# Side-chain replacements in a nanobody against a polyketide cyclase/dehydrase

A loop histidine, set beside a patch of polar and aliphatic strand residues, marks this site on a polyketide cyclase/dehydrase. The binder is a nanobody. All structures and binding outcomes here come from computational prediction rather than measurement.

Target sequence: MWTHEESIEIDATPAQVWAVFADVPGWQRWNAGIERIQLHGPFATGTTFTMQPPGTDAFVSTLIAVDEQQAFTDETLIDETRVVVDHRIEALSPRRVRVTYATQITGPEAASIGPQVTGDFGDVLRALKRIAEEAG

Starting nanobody: QVQLVESGGGLVQAGGSLRLSCAASGFTSPPILMAWYRQAPGKEREWVAAIDTRDGDPKYADSVKGRFTISRDNAKNTVYLQMNSLKPEDTAVYYCYVVSKDEYWGQGTQVTVSA

Predicted starting complex, target first:
Amino acid sequence: MWTHEESIEIDATPAQVWAVFADVPGWQRWNAGIERIQLHGPFATGTTFTMQPPGTDAFVSTLIAVDEQQAFTDETLIDETRVVVDHRIEALSPRRVRVTYATQITGPEAASIGPQVTGDFGDVLRALKRIAEEAG
Amino acid sequence: QVQLVESGGGLVQAGGSLRLSCAASGFTSPPILMAWYRQAPGKEREWVAAIDTRDGDPKYADSVKGRFTISRDNAKNTVYLQMNSLKPEDTAVYYCYVVSKDEYWGQGTQVTVSA
């Protein structure tokens, strides 16, 4: 099993960050790791989405958990390798949260895929912070 | 070269049925998701139904559950949409959507449901 966690503190409420997460078509506006994204249904457990990073093949992920204002989790299957990313919101105070992207990868390619999946999370989290704080 | 060929659209009275099909060919990698979207005049394109080719479970928008059925041929890259109990609000251009290495959209087929 390969794991990675990265966190950022954001001067926003859980609802403000959740609004950014729930606007899946809008992710490409702040997340430079997304060239194309298409949500195939509501932002809810069981829904799939297509995501294409710049210059790479598209893949399909499944929302395996959506807990409003608390977390959502996606799962991507790449052959025998399973990538799970949990996106957690923890309230620190009324207008400050900690957001954590926690990744678990299992299967034969976990160690080679892990850095590719998580390598931009620092930049992604800083962009999330900026857009969420601008909304508030 | 990837091709999506949609068929089965047309004019039908409310309460009627239509069956759409989309034959997908020319992929270098097998499709991993097949879906239908629709767009009514003056509205944004909206998701209708999808089938993940990896597990085969169909999914539907709430507005069509119980009336529409998505399916595919196990051996083919062909997806179907059986539309029953059609309503005037189902009037739209219906688009086939397929993902493999890239996403692909069909040119659309018109469905018109008259009162």
């Amino acid at each position: 099993m390969w794991t990675h966690e990265e966190s950022i503190e954001i001067d926003a409420t859980p609802a403000q960050v959740w609004a950014v997460f729930a606007d899946v078509p809008g992710w490409q506006r702040w997340n430079a790791g997304i060239e194309r994204i298409q949500l195939h249904g509501p932002f809810a457990t069981g829904t799939t989405f297509t995501m294409q990073p710049p210059g790479t093949d598209a893949f399909v992920s499944t929302l395996i958990a959506v807990d409003e204002q608390q977390a959502f989790t996606d799962e991507t299957l790449i052959d025998e390798t399973r990538v799970v990313v949990d996106h957690r919101i923890e309230a620190l105070s009324p207008r400050r949260v900690r957001v954590t992207y926690a990744t678990q990868i299992t299967g034969p390619e976990a160690a080679s895929i892990g850095p590719q999946v998580t390598g931009d999370f620092g930049d992604v989290l800083r962009a999330l912070k900026r857009i969420a704080e601008e909304a508030g | 070269q990837v091709q999506l060929v949609e068929s089965g659209g047309g004019l039908v009275q409310a309460g009627g049925s239509l069956r759409l099909s989309c034959a997908a060919s020319g992929f270098t990698s097998p499709p991993i998701l097949m879906a239908w979207y629709r767009q009514a005049p003056g509205k944004e394109r909206e998701w209708v139904a999808a089938i993940d080719t990896r597990d085969g479970d169909p999914k539907y928008a709430d507005s069509v559950k119980g009336r529409f059925t998505i399916s595919r041929d196990n051996a083919k890259n062909t997806v179907y949409l059986q539309m029953n109990s059609l309503k005037p609000e189902d009037t739209a251009v219906y688009y086939c959507y397929v993902v493999s290495k890239d996403e692909y959209w069909g040119q659309g087929t018109q469905v018109t449901v008259s009162a």

Numbering is sequential along each chain, not by antibody convention. Each step alters the incumbent, the best design so far, and is judged against it. Replaced residues always belong to the binder, and the residues they touch belong to the target.

## Asp52Glu and Lys101Arg

Asp52, in CDR2, grazes the target's Thr48. Lys101, in CDR3, lies against Asp57 and shares a backbone hydrogen bond with Ala58. Once Asp52Glu and Lys101Arg are made, the predicted interaction is undermined. No reliable pose emerges. Both replacements preserve charge, so size or shape may be responsible.

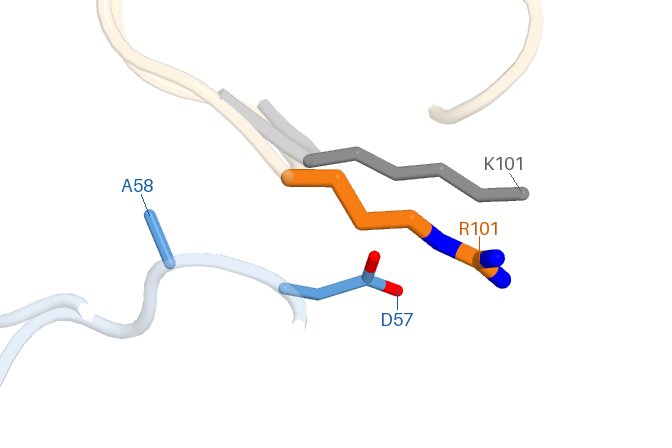
Lys101Arg overlaid on the earlier pose near Asp57 and Ala58, with the old side chain gray, the new one orange and target residues blue. Here and below, any dashes link polar atoms that lie close in one sampled model; the text follows the consensus of the predictions, so the two can differ.

## Tyr97Gly

Tyr97, in CDR3, rests on the target's Gln38 and His40 and hydrogen-bonds to Thr50. The thing to know about Tyr97Gly is that it weakens the predicted interaction. The binder's placement becomes uncertain, perhaps because losing the whole side chain leaves a hollow and loosens the backbone.

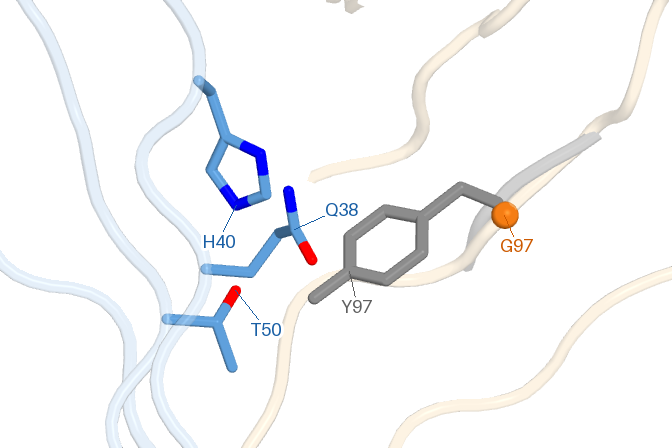
Tyr97Gly overlaid on the earlier pose beside Gln38, His40 and Thr50.

## Ile32Leu

Ile32, in CDR1, sits against the target's Phe59 and Val60. Bearing Ile32Leu, the binder is predicted to bind more strongly, and the replacement is kept. Leucine retains only the Val60 contact, so the contacts do not explain the gain.

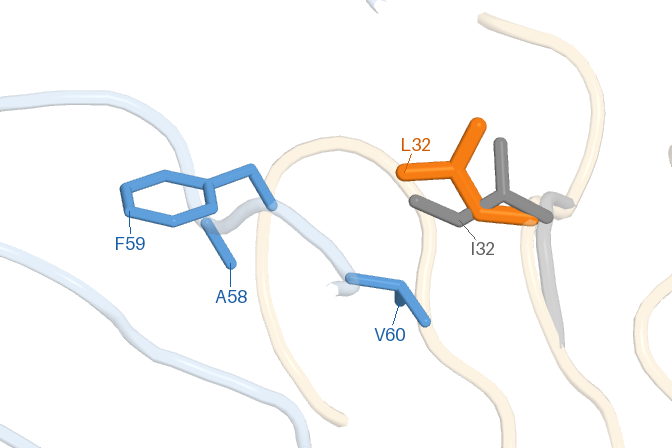
Ile32Leu beside Ala58, Phe59 and Val60.

## Tyr97Asn and Glu103Ser

Tyr97 spans the target's Gln38, His40 and Thr50, while Glu103, also in CDR3, leans on Arg36. Once Tyr97Asn and Glu103Ser are made, the modelled interaction is severely undermined. No dependable pose remains. Losing the ring, the negative charge near Arg36, or both could account for this.

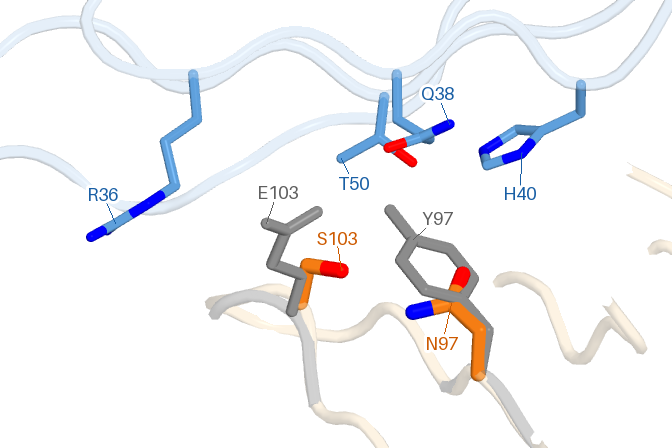
Tyr97Asn and Glu103Ser overlaid on the earlier pose near Arg36, Gln38, His40 and Thr50.

## Asp55Trp and Lys101Glu

Asp55, in CDR2, has no persistent partner, whereas Lys101 meets the target's Asp57 and Ala58. Together, Asp55Trp and Lys101Glu greatly weaken the predicted interaction. The docking is unresolved. Asp57 may repel the new glutamate, although the bulky tryptophan could also contribute.

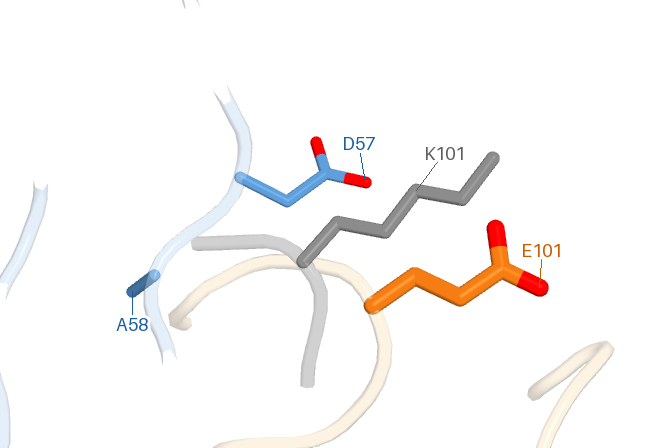
Lys101Glu beside Asp57 and Ala58.

## Asp52Leu and Asp102Gly

Asp52 now brushes the target's Val60, and Asp102, in CDR3, hydrogen-bonds to Gln52. Bearing Asp52Leu and Asp102Gly, the binder is expected to bind far more strongly and becomes the incumbent. Leu52 settles against Thr48 and Val60, while Gly102 only skims Gln52 and Ala58. Leucine plausibly suits those methyl-bearing neighbours better than a carboxylate does, but neither replacement is tested alone.

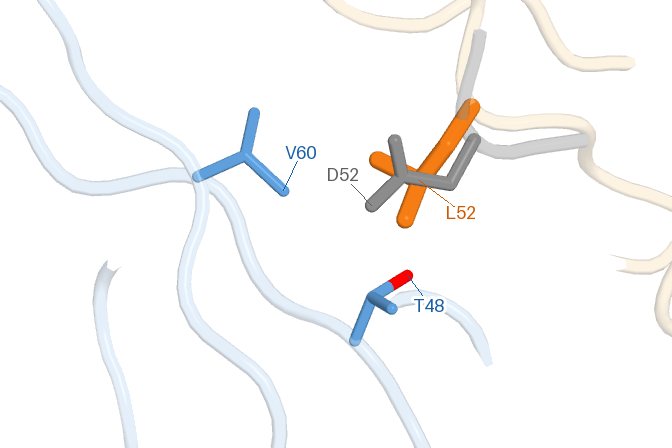
Asp52Leu beside Thr48 and Val60.

## Leu32Tyr and Val99Trp

Leu32 touches the target's Val60, and Val99, in CDR3, touches both Thr50 and Val60. Once Leu32Tyr and Val99Trp are made, predicted binding falls sharply. No convincing pose is found. Two large rings may crowd a surface that accommodates smaller aliphatic groups.

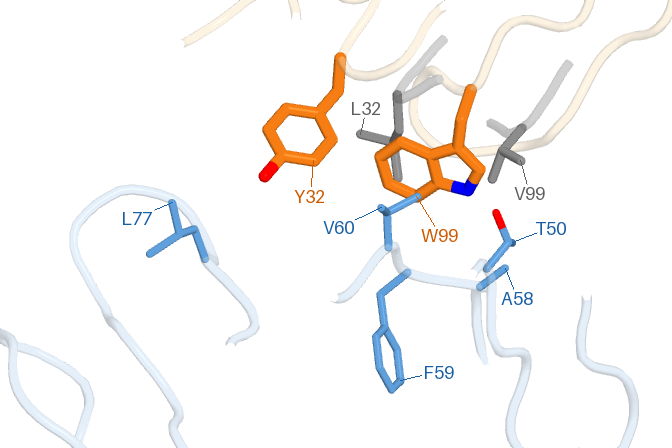
Val99Trp and Leu32Tyr near Thr50, Ala58, Phe59, Val60 and Leu77.

## Val99Asn

Val99 offers a compact nonpolar surface to the target's Thr50 and Val60. The thing to know about Val99Asn is that it greatly weakens the computed interaction. The pose is again uncertain. Asparagine is close to valine in size, which suggests that a polar amide is poorly satisfied here.

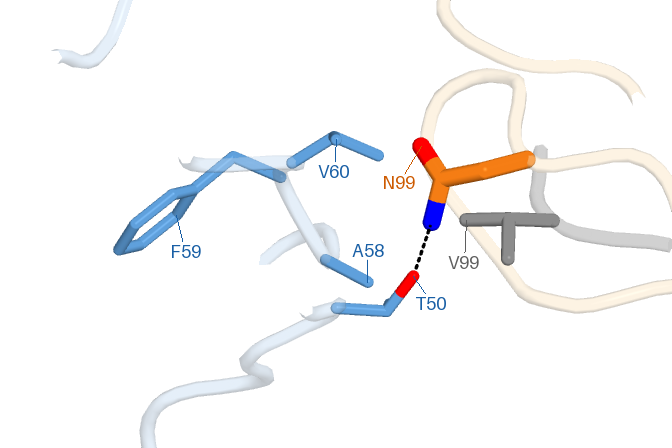
Val99Asn beside Thr50, Ala58, Phe59 and Val60.

## Leu33Ile

Leu33, in CDR1, nestles against the target's His40 and Val60. Bearing Leu33Ile, the binder is predicted to bind far less strongly. It cannot be placed with confidence. Because the two residues are isomers, the likely cause is shape: isoleucine branches closer to the backbone.

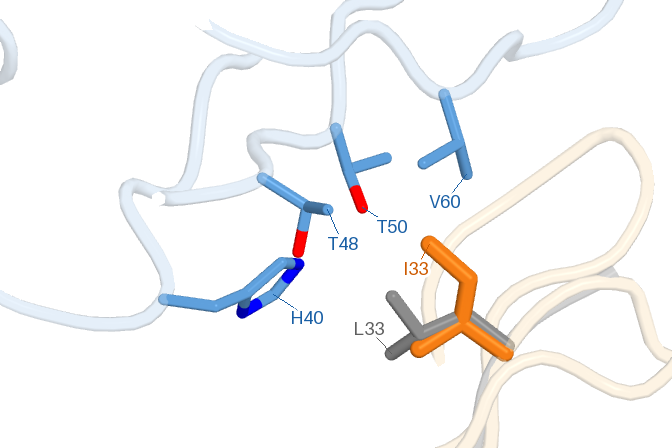
Leu33Ile overlaid on the earlier pose near His40, Thr48, Thr50 and Val60.

## Arg54Trp and Tyr97Thr

Arg54, in CDR2, lies along the target's Leu77, and Tyr97 covers Gln38 and His40 while bonding to Thr50. Once Arg54Trp and Tyr97Thr are made, the predicted interaction is badly undermined. No firm pose results. Threonine may fill too little of the tyrosine's space, or tryptophan may fit poorly where a flexible arginine lay.

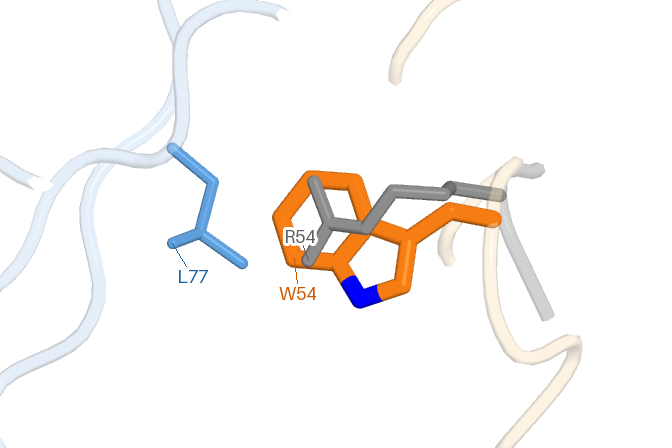
Arg54Trp overlaid on the earlier pose beside Leu77.

## Tyr97Leu and Ser100Gly

Tyr97 holds its contacts with the target's Gln38, His40 and Thr50, while Ser100, in CDR3, just reaches Ala58. Combining Tyr97Leu with Ser100Gly greatly weakens the modelled interaction. The complex is poorly defined. Glycine may make the loop too flexible, but this step alone cannot separate the two replacements.

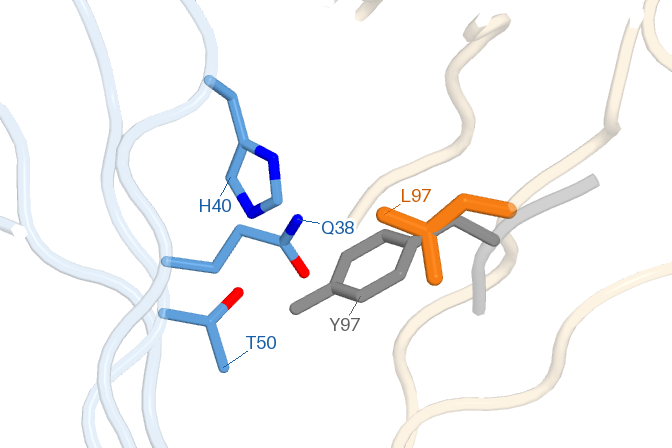
Tyr97Leu beside Gln38, His40 and Thr50.

## Tyr97Leu

Here the only change is to Tyr97, the partner of the target's Gln38, His40 and Thr50. Bearing Tyr97Leu, the binder has about the same predicted strength, and the incumbent stands. Leu97 merely grazes His40, and the binder's Tyr37 stops packing against that histidine. However, Glu103 now touches Gln38 and Thr50 and hydrogen-bonds to the latter, which may compensate. The result implicates Ser100Gly in the previous loss, at least alongside Leu97.

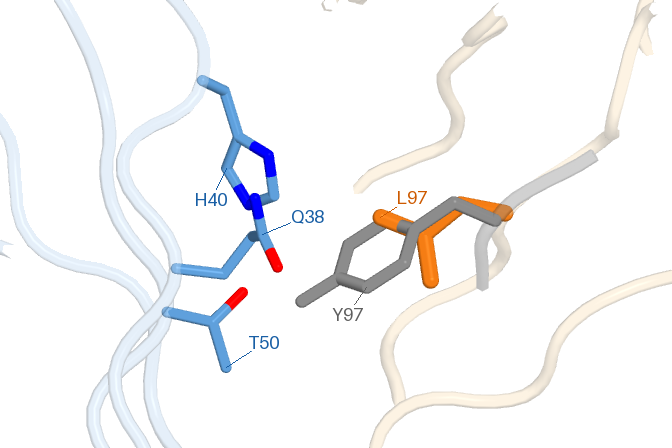
Tyr97Leu shown with Gln38, His40 and Thr50.

## Leu52Val and Tyr97Arg

Leu52 contacts the target's Thr48 and Val60, and Tyr97 contacts Gln38, His40 and Thr50. Once Leu52Val and Tyr97Arg are made, the expected interaction is much weaker. No trustworthy pose is obtained. Valine may be too short to reach, or arginine may bring an unpaired charge into the interface.

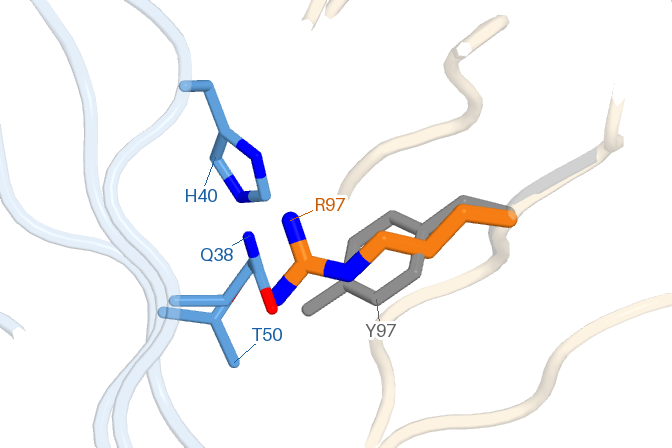
Tyr97Arg overlaid on the earlier pose beside Gln38, His40 and Thr50.

## Tyr97Leu and Glu103Gln

Tyr97 remains against the target's Gln38, His40 and Thr50, and Glu103 forms a salt bridge with Arg36. The thing to know about Tyr97Leu with Glu103Gln is that the pair greatly weakens predicted binding. Leu97 lightly touches Gln38 and His40, while Gln103 rests on Thr50 with neither a hydrogen bond to it nor the Arg36 bridge. Since Tyr97Leu alone is tolerated, the carboxylate appears important, at least when the tyrosine is absent.

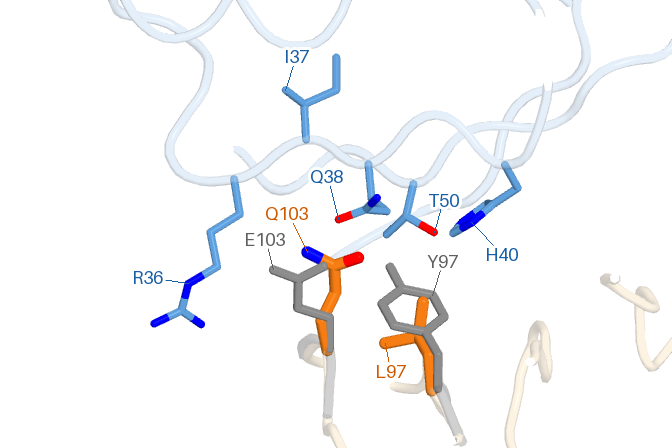
Glu103Gln and Tyr97Leu near Arg36, Ile37, Gln38, His40 and Thr50.

## Pro58Thr and Gly102Arg

Pro58, in CDR2, makes no lasting target contact, and Gly102 skims the target's Gln52 and Ala58. Bearing Pro58Thr and Gly102Arg, the binder is predicted to bind far more strongly, and both are kept. Thr58 still has no steady partner, and Arg102 touches the same residues just as lightly. Elsewhere, the binder's Lys59 gains packing and a hydrogen bond with the backbone of the target's Gly46, while Leu52 and Val99 lose Val60. A shift in seating is plausible, but the contacts credit neither replacement individually.

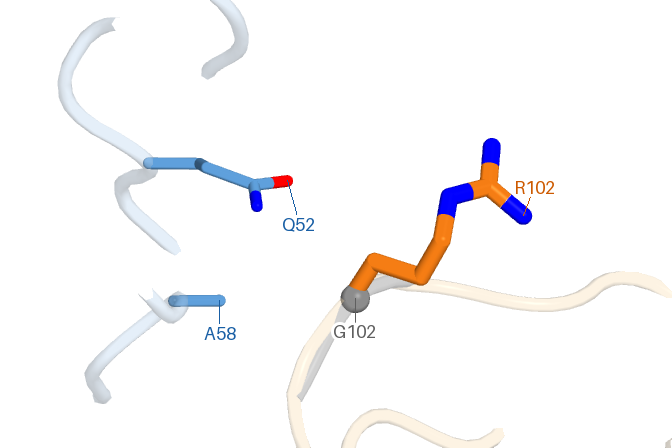
Gly102Arg beside Gln52 and Ala58.

## The resulting design

The best design carries Ile32Leu, Asp52Leu, Pro58Thr and Asp102Arg, the last reached through glycine. Its interface is modelled with confidence, and its predicted binding far exceeds that of the starting nanobody.

Final sequence: QVQLVESGGGLVQAGGSLRLSCAASGFTSPPLLMAWYRQAPGKEREWVAAILTRDGDTKYADSVKGRFTISRDNAKNTVYLQMNSLKPEDTAVYYCYVVSKREYWGQGTQVTVSA

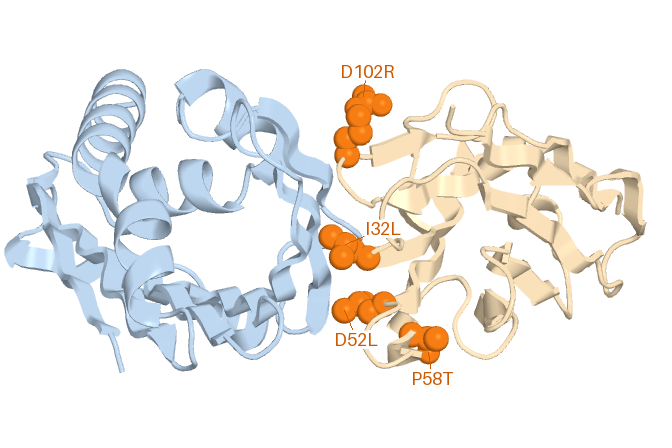
The final complex, with the target pale blue, the binder pale orange and side chains that differ from the start as orange spheres.

## What the target favors

The predictions favor aliphatic side chains of particular shape over the target's strands: leucine at binder position 32 against Phe59 and Val60, leucine at 33 against His40 and Val60, leucine at 52 against Thr48, and valine at 99 against Thr50. Around the target's Gln38 and His40, they support Tyr97, with leucine tolerated while Ser100 and Glu103 remain. The binder's framework residues Tyr37, Trp47 and Trp105 also cover this area, though none is varied.

At the edges, the favored design pairs binder Glu103 with target Arg36, Lys101 with Asp57 and Ala58, Arg54 with Leu77 and the Asp79 backbone, and Lys59 with Gly46. Thr58 and Arg102 are favored as a pair.

The clearest things to avoid in the binder are isoleucine at 33, glycine at 97 and asparagine at 99. Paired replacements also caution, less firmly, against large rings at 32 and 99, glycine at 100, an acid at 101 and loss of the charge at 103.